The antibody covered one face of a small fungal protein, the inhibitor I9 domain-containing protein from Agaricomycetes. That surface consisted of beta strands bearing hydrophobic and acidic side chains, with loops around the rim and a helix to one side. The structures and binding effects described here came from prediction, so they are plausible estimates rather than measurements.

Target sequence: MSGKYIVVFKDHASQDQINDYVNQVTNNGGEVTQHYDTVLKGFAAEMPDHLLTSFQASDIIEYVEPDSIVTTQQ

Starting antibody Fv: VH: EVQLVESGAEVKKPGASVKVSCKASGYTFTLHSMHWVRQAPGQRLEWMGWIRVLAGKTKYSQKFQDRVTITRDTSASTAYMELSSLRSEDTAIYYCARLKFVAIYDDESYIVLVLVYWGQGTLVTVSS VL: QSALTQPASVSGSPGQSITISCTGTSSDVGRYFAVSWFQQHPGKAPKLMLYDASNRPSGVSSRFSGSKSGNTASLTISGLQAEDEADYYCSSIGSSFRWVFGGGTKLTVL

A model of the two together, with the target as the first chain:
Amino acid sequence: MSGKYIVVFKDHASQDQINDYVNQVTNNGGEVTQHYDTVLKGFAAEMPDHLLTSFQASDIIEYVEPDSIVTTQQ
Amino acid sequence: EVQLVESGAEVKKPGASVKVSCKASGYTFTLHSMHWVRQAPGQRLEWMGWIRVLAGKTKYSQKFQDRVTITRDTSASTAYMELSSLRSEDTAIYYCARLKFVAIYDDESYIVLVLVYWGQGTLVTVSS
Amino acid sequence: QSALTQPASVSGSPGQSITISCTGTSSDVGRYFAVSWFQQHPGKAPKLMLYDASNRPSGVSSRFSGSKSGNTASLTISGLQAEDEADYYCSSIGSSFRWVFGGGTKLTVL
Repeated sequence: MSGKYIVVFKDHASQDQINDYVNQVTNNGGEVTQHYDTVLKGFAAEMPDHLLTSFQASDIIEYVEPDSIVTTQQ
Repeated sequence: EVQLVESGAEVKKPGASVKVSCKASGYTFTLHSMHWVRQAPGQRLEWMGWIRVLAGKTKYSQKFQDRVTITRDTSASTAYMELSSLRSEDTAIYYCARLKFVAIYDDESYIVLVLVYWGQGTLVTVSS
Repeated sequence: QSALTQPASVSGSPGQSITISCTGTSSDVGRYFAVSWFQQHPGKAPKLMLYDASNRPSGVSSRFSGSKSGNTASLTISGLQAEDEADYYCSSIGSSFRWVFGGGTKLTVL
């Protein structure tokens, strides 16, 4: 089972460390759909649900949670 | 509909501990973090910490890190906050809260984090 | 730990506009500038009114607006109504992803 997730990294995470997680997503048949580095460092991805446990245990990830339906709220 | 329902009010003596529960519904509990925030009478909101529910990993504010423990029971969709060595200044309303990611589409796409969903609050009174 | 500074109280008459300020350091406001504003009536949980300084969640009246300049965010309430009488808090994510809140502003509608 796959889901849409947003992954937010801690400020001290290096680009190499972030890229290692991007590779984990793609190596497990997922796809990174958006990269973020303006306000927060992170990415949006479709990825297998089984990655969620290891991502939540990570020392360099601050948050990993489901991607809501994306809207600009008014 | 996301709902966070907290346990009832408690009265404690100095030196005791309190454990407040927060039962979540309307979403998949293990896919989100849970935050705890308190508010003493007439005071500002104070963030206490959070838990990544699936992994059970926690982060605490420096003020509370020596006395707070945040846990969960995934089978009951319930988070817990335990505060030990209570003092009179710990008299407060204790809230659980869940954040939501909001994507902003401007010249660049970016994400902000917002504490959108709040429990009703649990009053803990510490008096001798 | 940094704090966000708000005036202790503001007041206005029905139909007027008022503005509540929220000032922090650049590490609290400028770097992330994801300031949220909450309304809190007595005995109730906080309600999100604005996020990212100026965005309204669905269901929040267009009478609530916000802006940012430098290290100061502002909440403006136009067309004041009696139900606007409440406490208002700003918040942001501080260094190391630790949430910070302002001291709160009591709004009185006279």

Residues are numbered sequentially along each chain, not by an antibody numbering scheme. Each candidate was made from, and compared with, the best design up to that point, called the parent sequence.

## Candidate 1: light-chain Y32D and F97I

Light-chain Y32 hydrogen-bonded to target D11 and rested against V39 and L40, while light-chain F97 touched target V8, K10, L40, E62 and Y63. Mutating them to aspartate and isoleucine made a poorer predicted binder.

D32 only grazed the target, and I97 no longer reached V8 or K10. Losing aromatic surface probably hurt, though the two mutations could not be judged separately.

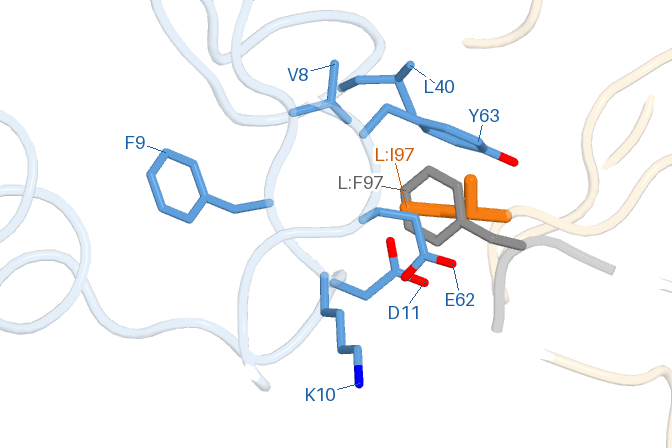
Light-chain F97I near target V8, K10, L40, E62 and Y63, with the old side chain in gray, the new one in orange and target residues in blue. Only one of the repeated predictions is pictured each time, with dashes for its possible hydrogen bonds; the text counts only contacts that most of the models share.

## Candidate 2: light-chain F97Y

This mutation added a hydroxyl to the same ring, which lay between target V8, K10, L40, E62 and Y63. Predicted affinity was essentially unchanged, and the parent sequence stayed.

Y97 hydrogen-bonded to the backbone of target F9 but lost touch with Y63, perhaps an even trade.

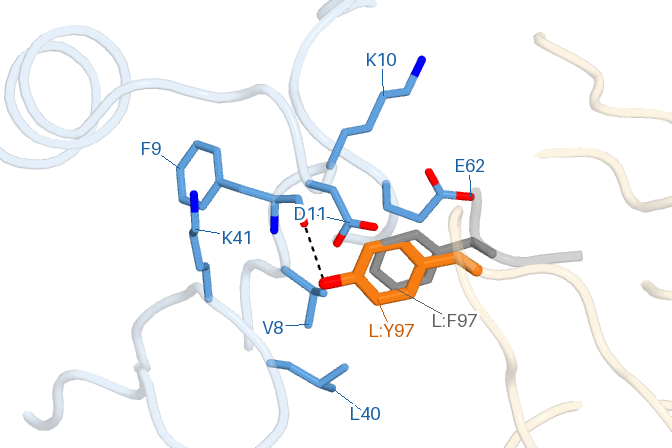
Light-chain F97Y beside target V8, F9, K10, L40 and E62.

## Candidate 3: heavy-chain F101L

Heavy-chain F101, in CDR-H3, sat on the target's strands against I6, V8, Y63 and E65. With leucine there, predicted affinity rose, and this became the parent sequence.

L101 kept those contacts except V8, which heavy-chain I111 picked up, and heavy-chain S109 settled against target Q34 and Y36. The smaller hydrophobic side chain may have let the loop seat more comfortably.

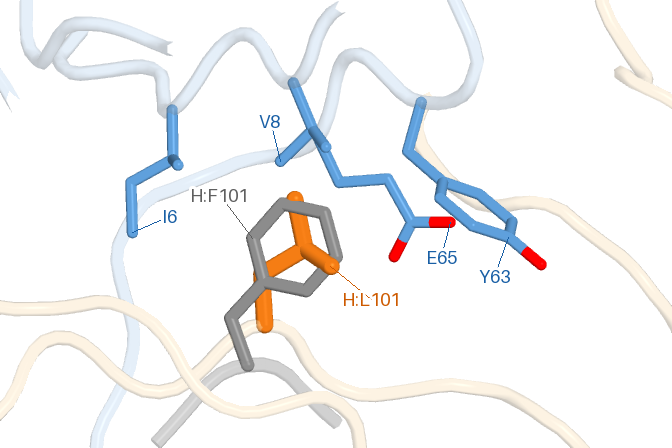
Heavy-chain F101L among target I6, V8, Y63 and E65.

## Candidate 4: heavy-chain A103R and light-chain F97Y

Heavy-chain A103 only brushed target I6, Y36 and D67, and light-chain F97 now lay against target V8, K10, L40 and E62. Together, A103R and F97Y were predicted to improve binding, and both were carried forward.

R103 formed a salt bridge with target D67 and a hydrogen bond with Y36, while Y97 again bonded to the F9 backbone. Arginine's reach and charge suited that acidic edge. F97Y had been neutral on the earlier parent, which hints at A103R as the cause, but the arginine was never tested alone.

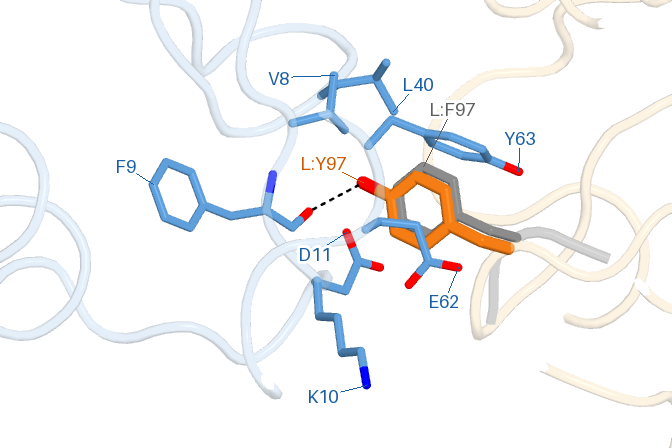
Light-chain F97Y with target V8, F9, K10 and E62.

## Candidate 5: heavy-chain R52Y

Heavy-chain R52, in CDR-H2, leaned on target Q56 and hydrogen-bonded to the backbone of Q56, S58 and I61. Computed binding went down when it became tyrosine, so the mutation was dropped.

Y52 still touched Q56 but turned toward target Y63, V64 and E65, bonding to the V64 backbone. Heavy-chain W50 came off target E62 and Y63, and heavy-chain K57 lost its salt bridge to target D59. The rigid ring seemed to gain its contacts at its neighbours' expense.

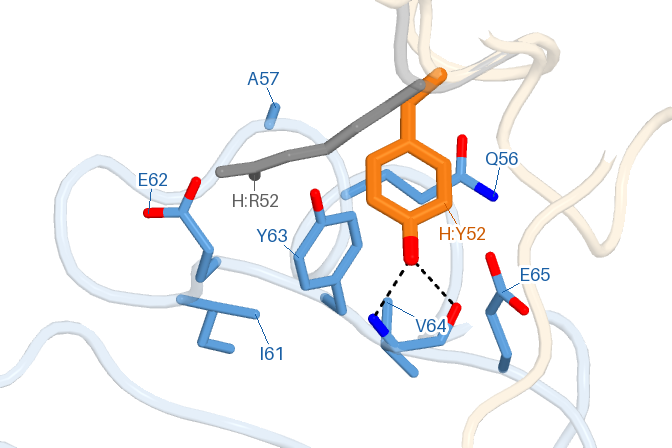
Heavy-chain R52Y near target Q56, I61, Y63, V64 and E65.

## Candidate 6: heavy-chain L101W

Tryptophan replaced the heavy-chain leucine that nestled against target I6, Y63 and E65. The result was a much poorer predicted binder.

W101 reached target V8 and added a hydrogen bond to E65, but light-chain R31 lost its salt bridge to target D11, and light-chain Y97 its bond to the F9 backbone. Leucine had outperformed phenylalanine and now tryptophan, suggesting limited room at this position.

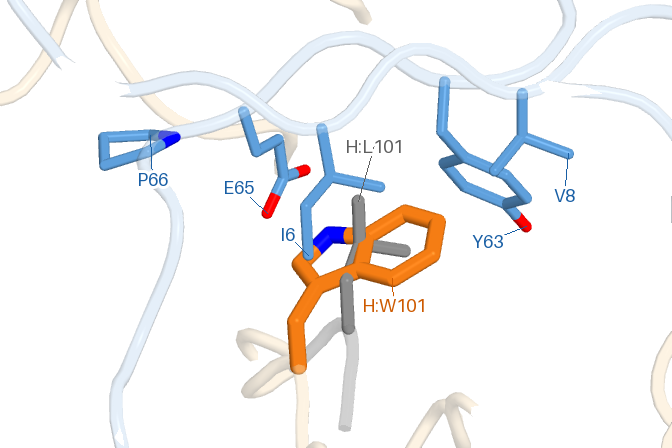
Heavy-chain L101W against target I6, V8, Y63 and E65.

## Candidate 7: heavy-chain H32T and I111M

Heavy-chain H32 hydrogen-bonded to target E65 and touched both E65 and P66, while heavy-chain I111 lay on target I6, Y36 and L40. With threonine and methionine in their places, predicted affinity fell sharply.

T32 retained only P66, whereas M111 kept the isoleucine's contacts and added V8. Leaving the E65 carboxylate with less support was one plausible cost, and methionine's flexibility another.

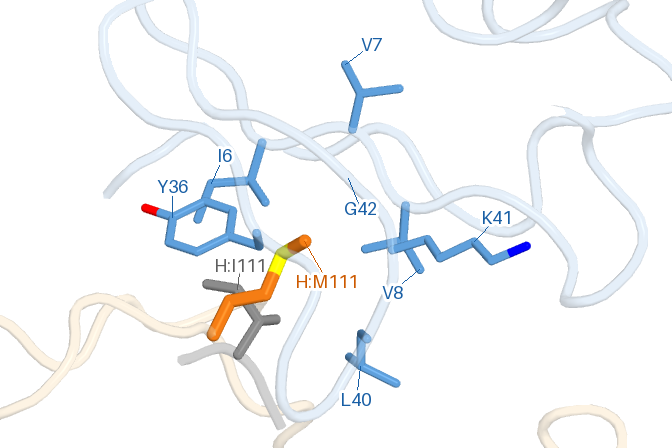
Heavy-chain I111M near target I6, V8, Y36 and L40.

## Candidate 8: heavy-chain L101G and Y110F, light-chain S58T and Y97R

On the heavy chain, L101 touched target I6, Y63 and E65, and Y110 touched target V39. On the light chain, S58 skimmed target Q73, and Y97 met target V8, K10, E62 and the F9 backbone. The four mutations were predicted to impair binding severely.

G101 made only a backbone hydrogen bond to Y63, F110 shifted to T38, and T58 stayed peripheral. R97 gained a salt bridge with target D11 but left V8 and K10. Heavy-chain H35 and W50 also came away from Y63. Thinner packing over the strands was a likely cause, though no single mutation could be blamed.

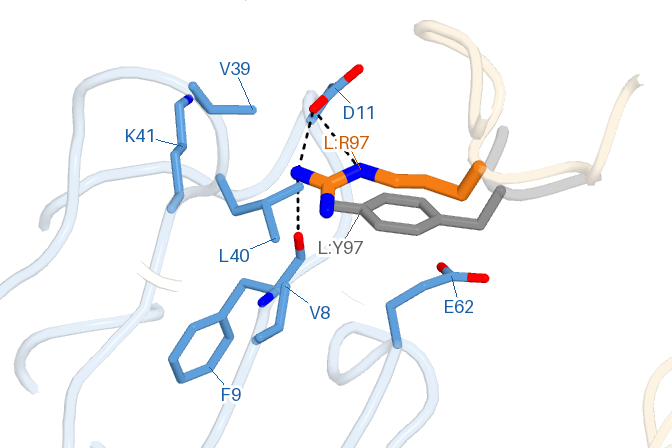
Light-chain Y97R near target V8, F9, D11, L40 and E62.

## Candidate 9: heavy-chain L99I

Heavy-chain L99, which rested on target Y63, was exchanged for its isomer isoleucine. Computed binding held about level, and leucine was retained.

I99 kept Y63 and also touched E65, while light-chain R31 lost its bonds to target D11 and V39. Either aliphatic shape apparently served against the tyrosine ring.

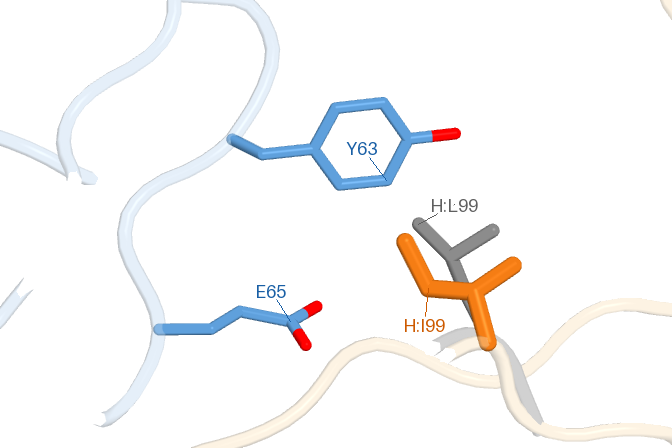
Heavy-chain L99I beside target Y63 and E65.

## Candidate 10: heavy-chain R52Y and light-chain S96T

Heavy-chain R52 bonded to the target backbone at Q56, S58 and I61, and light-chain S96 made only glancing contact with target E62. Predicted affinity decreased with tyrosine and threonine in these positions.

Y52 again bonded to the V64 backbone, and the contacts of heavy-chain W50 with target E62 and heavy-chain K57 with target D59 again disappeared. T96 made no lasting contact. R52Y alone had caused a similar decline, so it probably accounted for this one.

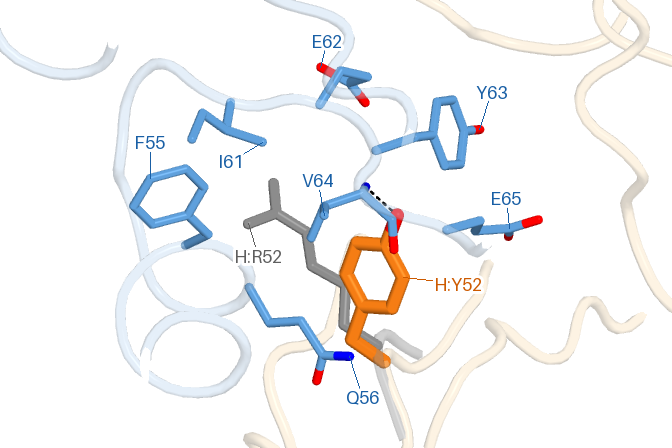
Heavy-chain R52Y with target Q56, I61, E62 and V64.

## Candidate 11: heavy-chain S109T

This mutation added a methyl group to a serine that, in the current parent, scarcely reached target Y36. Predicted affinity stayed much the same, and the mutation was not kept.

T109 was just as marginal, so the methyl presumably had little to press against.

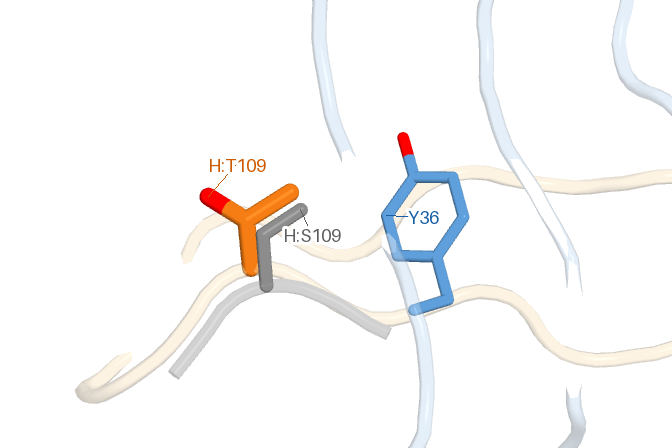
Heavy-chain S109T near target Y36.

## Candidate 12: heavy-chain R52N, A55I, V102L and I104T

In CDR-H2, R52 held the target backbone around Q56, S58 and I61, and A55 touched target Q56 and A57, with a backbone hydrogen bond to Q56. In CDR-H3, V102 touched target V70, and I104 had no consistent partner. The combination was a better predicted binder and became the parent sequence.

N52 hydrogen-bonded to Q56, and I55 spread across T53, Q56 and A57 on the target helix. Neither L102 nor T104 held a contact, and heavy-chain T30 and L54 lost backbone bonds to Q56. A compact polar residue beside a larger hydrophobic one may have fitted the helix better, although none of the four was isolated. The arginine's backbone bonds were evidently dispensable in this setting.

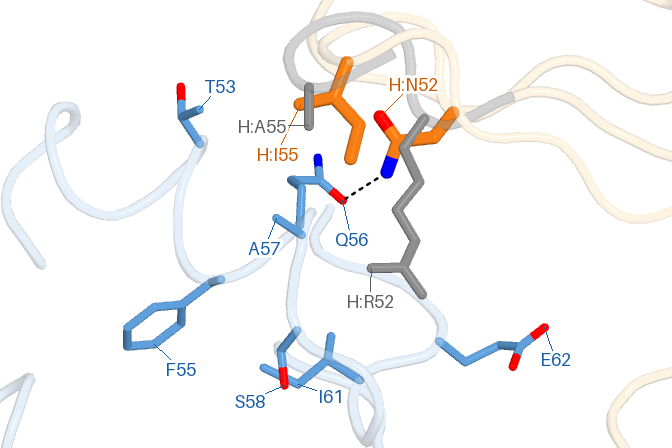
Heavy-chain R52N and A55I beside target T53, Q56, A57, S58 and I61.

## Candidate 13: heavy-chain L31F and L99K

Heavy-chain L31 lay on target P66, and heavy-chain L99 on target Y63. Changing them to phenylalanine and lysine sent computed binding steeply down.

F31 stayed on P66, and K99 formed a salt bridge with target E65 while still touching Y63. However, heavy-chain S33 lost a hydrogen bond to E65, and heavy-chain H35 lost contact with Y63. The cost of burying a charge may have outweighed the salt bridge, but the larger ring at 31 could also have contributed.

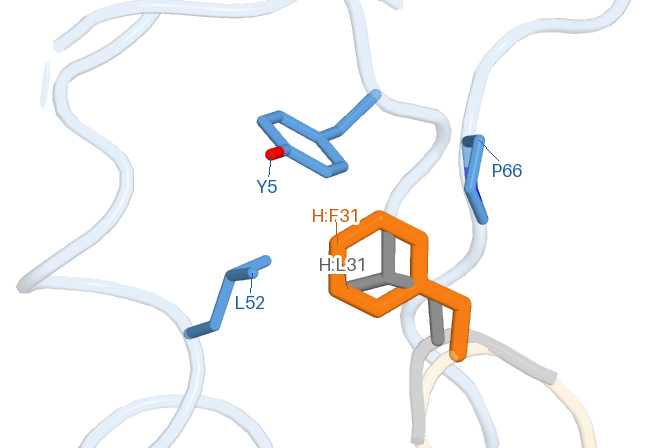
Heavy-chain L31F near target Y5, L52 and P66.

## Candidate 14: heavy-chain L113F

Phenylalanine replaced heavy-chain L113, which touched target L40 and Y63. The candidate was about as good a predicted binder as the parent sequence, which stayed in place.

F113 kept both contacts and added V8, while heavy-chain Y110 slipped off target V39. There seemed to be room for a ring, but no net benefit.

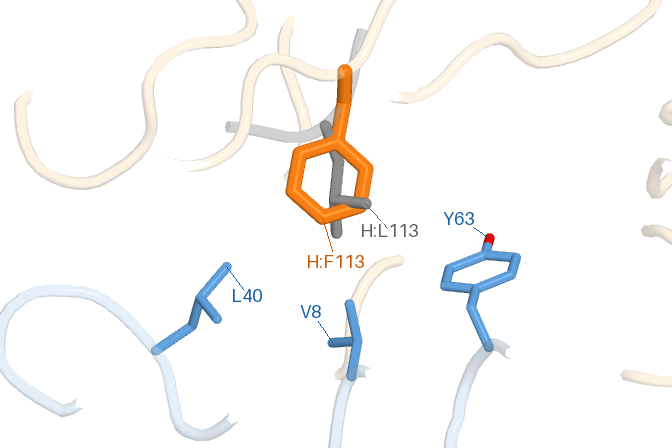
Heavy-chain L113F among target V8, L40 and Y63.

## Candidate 15: heavy-chain L54I, I55T, Y110W and L113F

On the target helix, heavy-chain L54 touched L52 and Q56, and heavy-chain I55 covered T53, Q56 and A57. In CDR-H3, Y110 met target V39, and L113 met target L40 and Y63. Predicted affinity fell a long way when all four were mutated.

I54 and T55 each retained only Q56, and heavy-chain N52 no longer nestled against it. W110 added target T38, and F113 added V8. Since L113F alone had been neutral, a looser hold on the helix was a reasonable explanation, though Y110W could not be excluded.

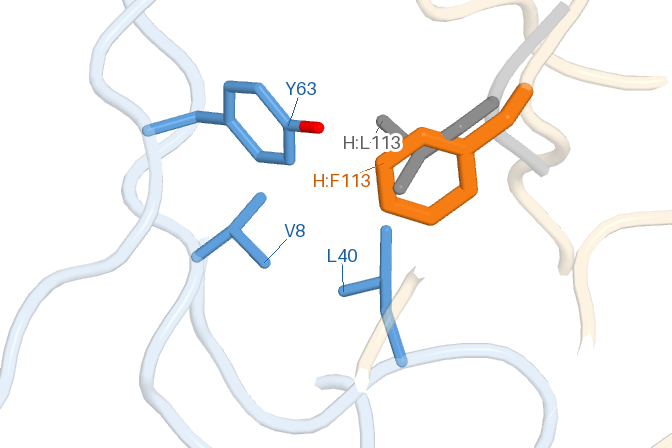
Heavy-chain L113F with target V8, L40 and Y63.

## Candidate 16: light-chain F33Q

Light-chain F33, in CDR-L1, had no persistent contact with the target. Replacing it with glutamine left computed binding roughly where it was, and the mutation was set aside.

Q33 did not engage the target either, and contacts elsewhere shifted with no apparent net effect.

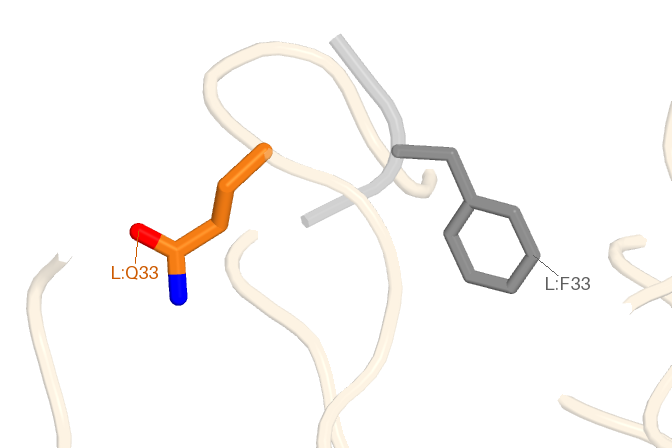
Light-chain F33Q, with the old binder overlaid on the new pose and no target residue near enough to draw.

## The resulting design and the target's preferences

Candidate 12 was the best overall, a far better predicted binder than the starting antibody, with a confidently modelled interface. It carried heavy-chain R52N, A55I, F101L, V102L, A103R and I104T, plus light-chain F97Y.

Final sequence: VH: EVQLVESGAEVKKPGASVKVSCKASGYTFTLHSMHWVRQAPGQRLEWMGWINVLIGKTKYSQKFQDRVTITRDTSASTAYMELSSLRSEDTAIYYCARLKLLRTYDDESYIVLVLVYWGQGTLVTVSS VL: QSALTQPASVSGSPGQSITISCTGTSSDVGRYFAVSWFQQHPGKAPKLMLYDASNRPSGVSSRFSGSKSGNTASLTISGLQAEDEADYYCSSIGSSYRWVFGGGTKLTVL

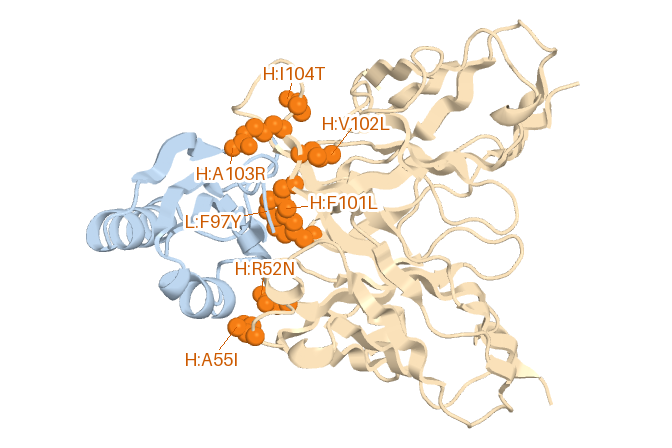
The final complex, with the target in pale blue, the binder in pale orange and side chains that differ from the start as orange spheres.

The predictions favored well-fitted hydrophobic cover over target I6, V8, L40 and Y63. Leucine was the best residue tried at heavy-chain 101, with leucine or isoleucine acceptable at 99 and leucine or phenylalanine at 113. Heavy-chain H35, W50 and I111 and an aromatic residue at light-chain 97 completed that cover.

Around it, the favored design met the target's acidic residues with polar partners: heavy-chain H32 and S33 for E65, K59 for E62, and R103 for D67. At the target helix, it combined a small polar heavy-chain N52 against Q56 with hydrophobic L54 and I55. Support for positions 52, 55 and 103 came from grouped mutations, so their individual value remained uncertain.

The predictions argued against tryptophan at heavy-chain 101 and tyrosine at heavy-chain 52. Less directly, they discouraged stripping side chains from the strands or helix, and putting a charge at heavy-chain 99 or light-chain 97. Several poorer predicted binders had gained a hydrogen bond or salt bridge, so a new bond was worth pursuing only if the surrounding fit survived.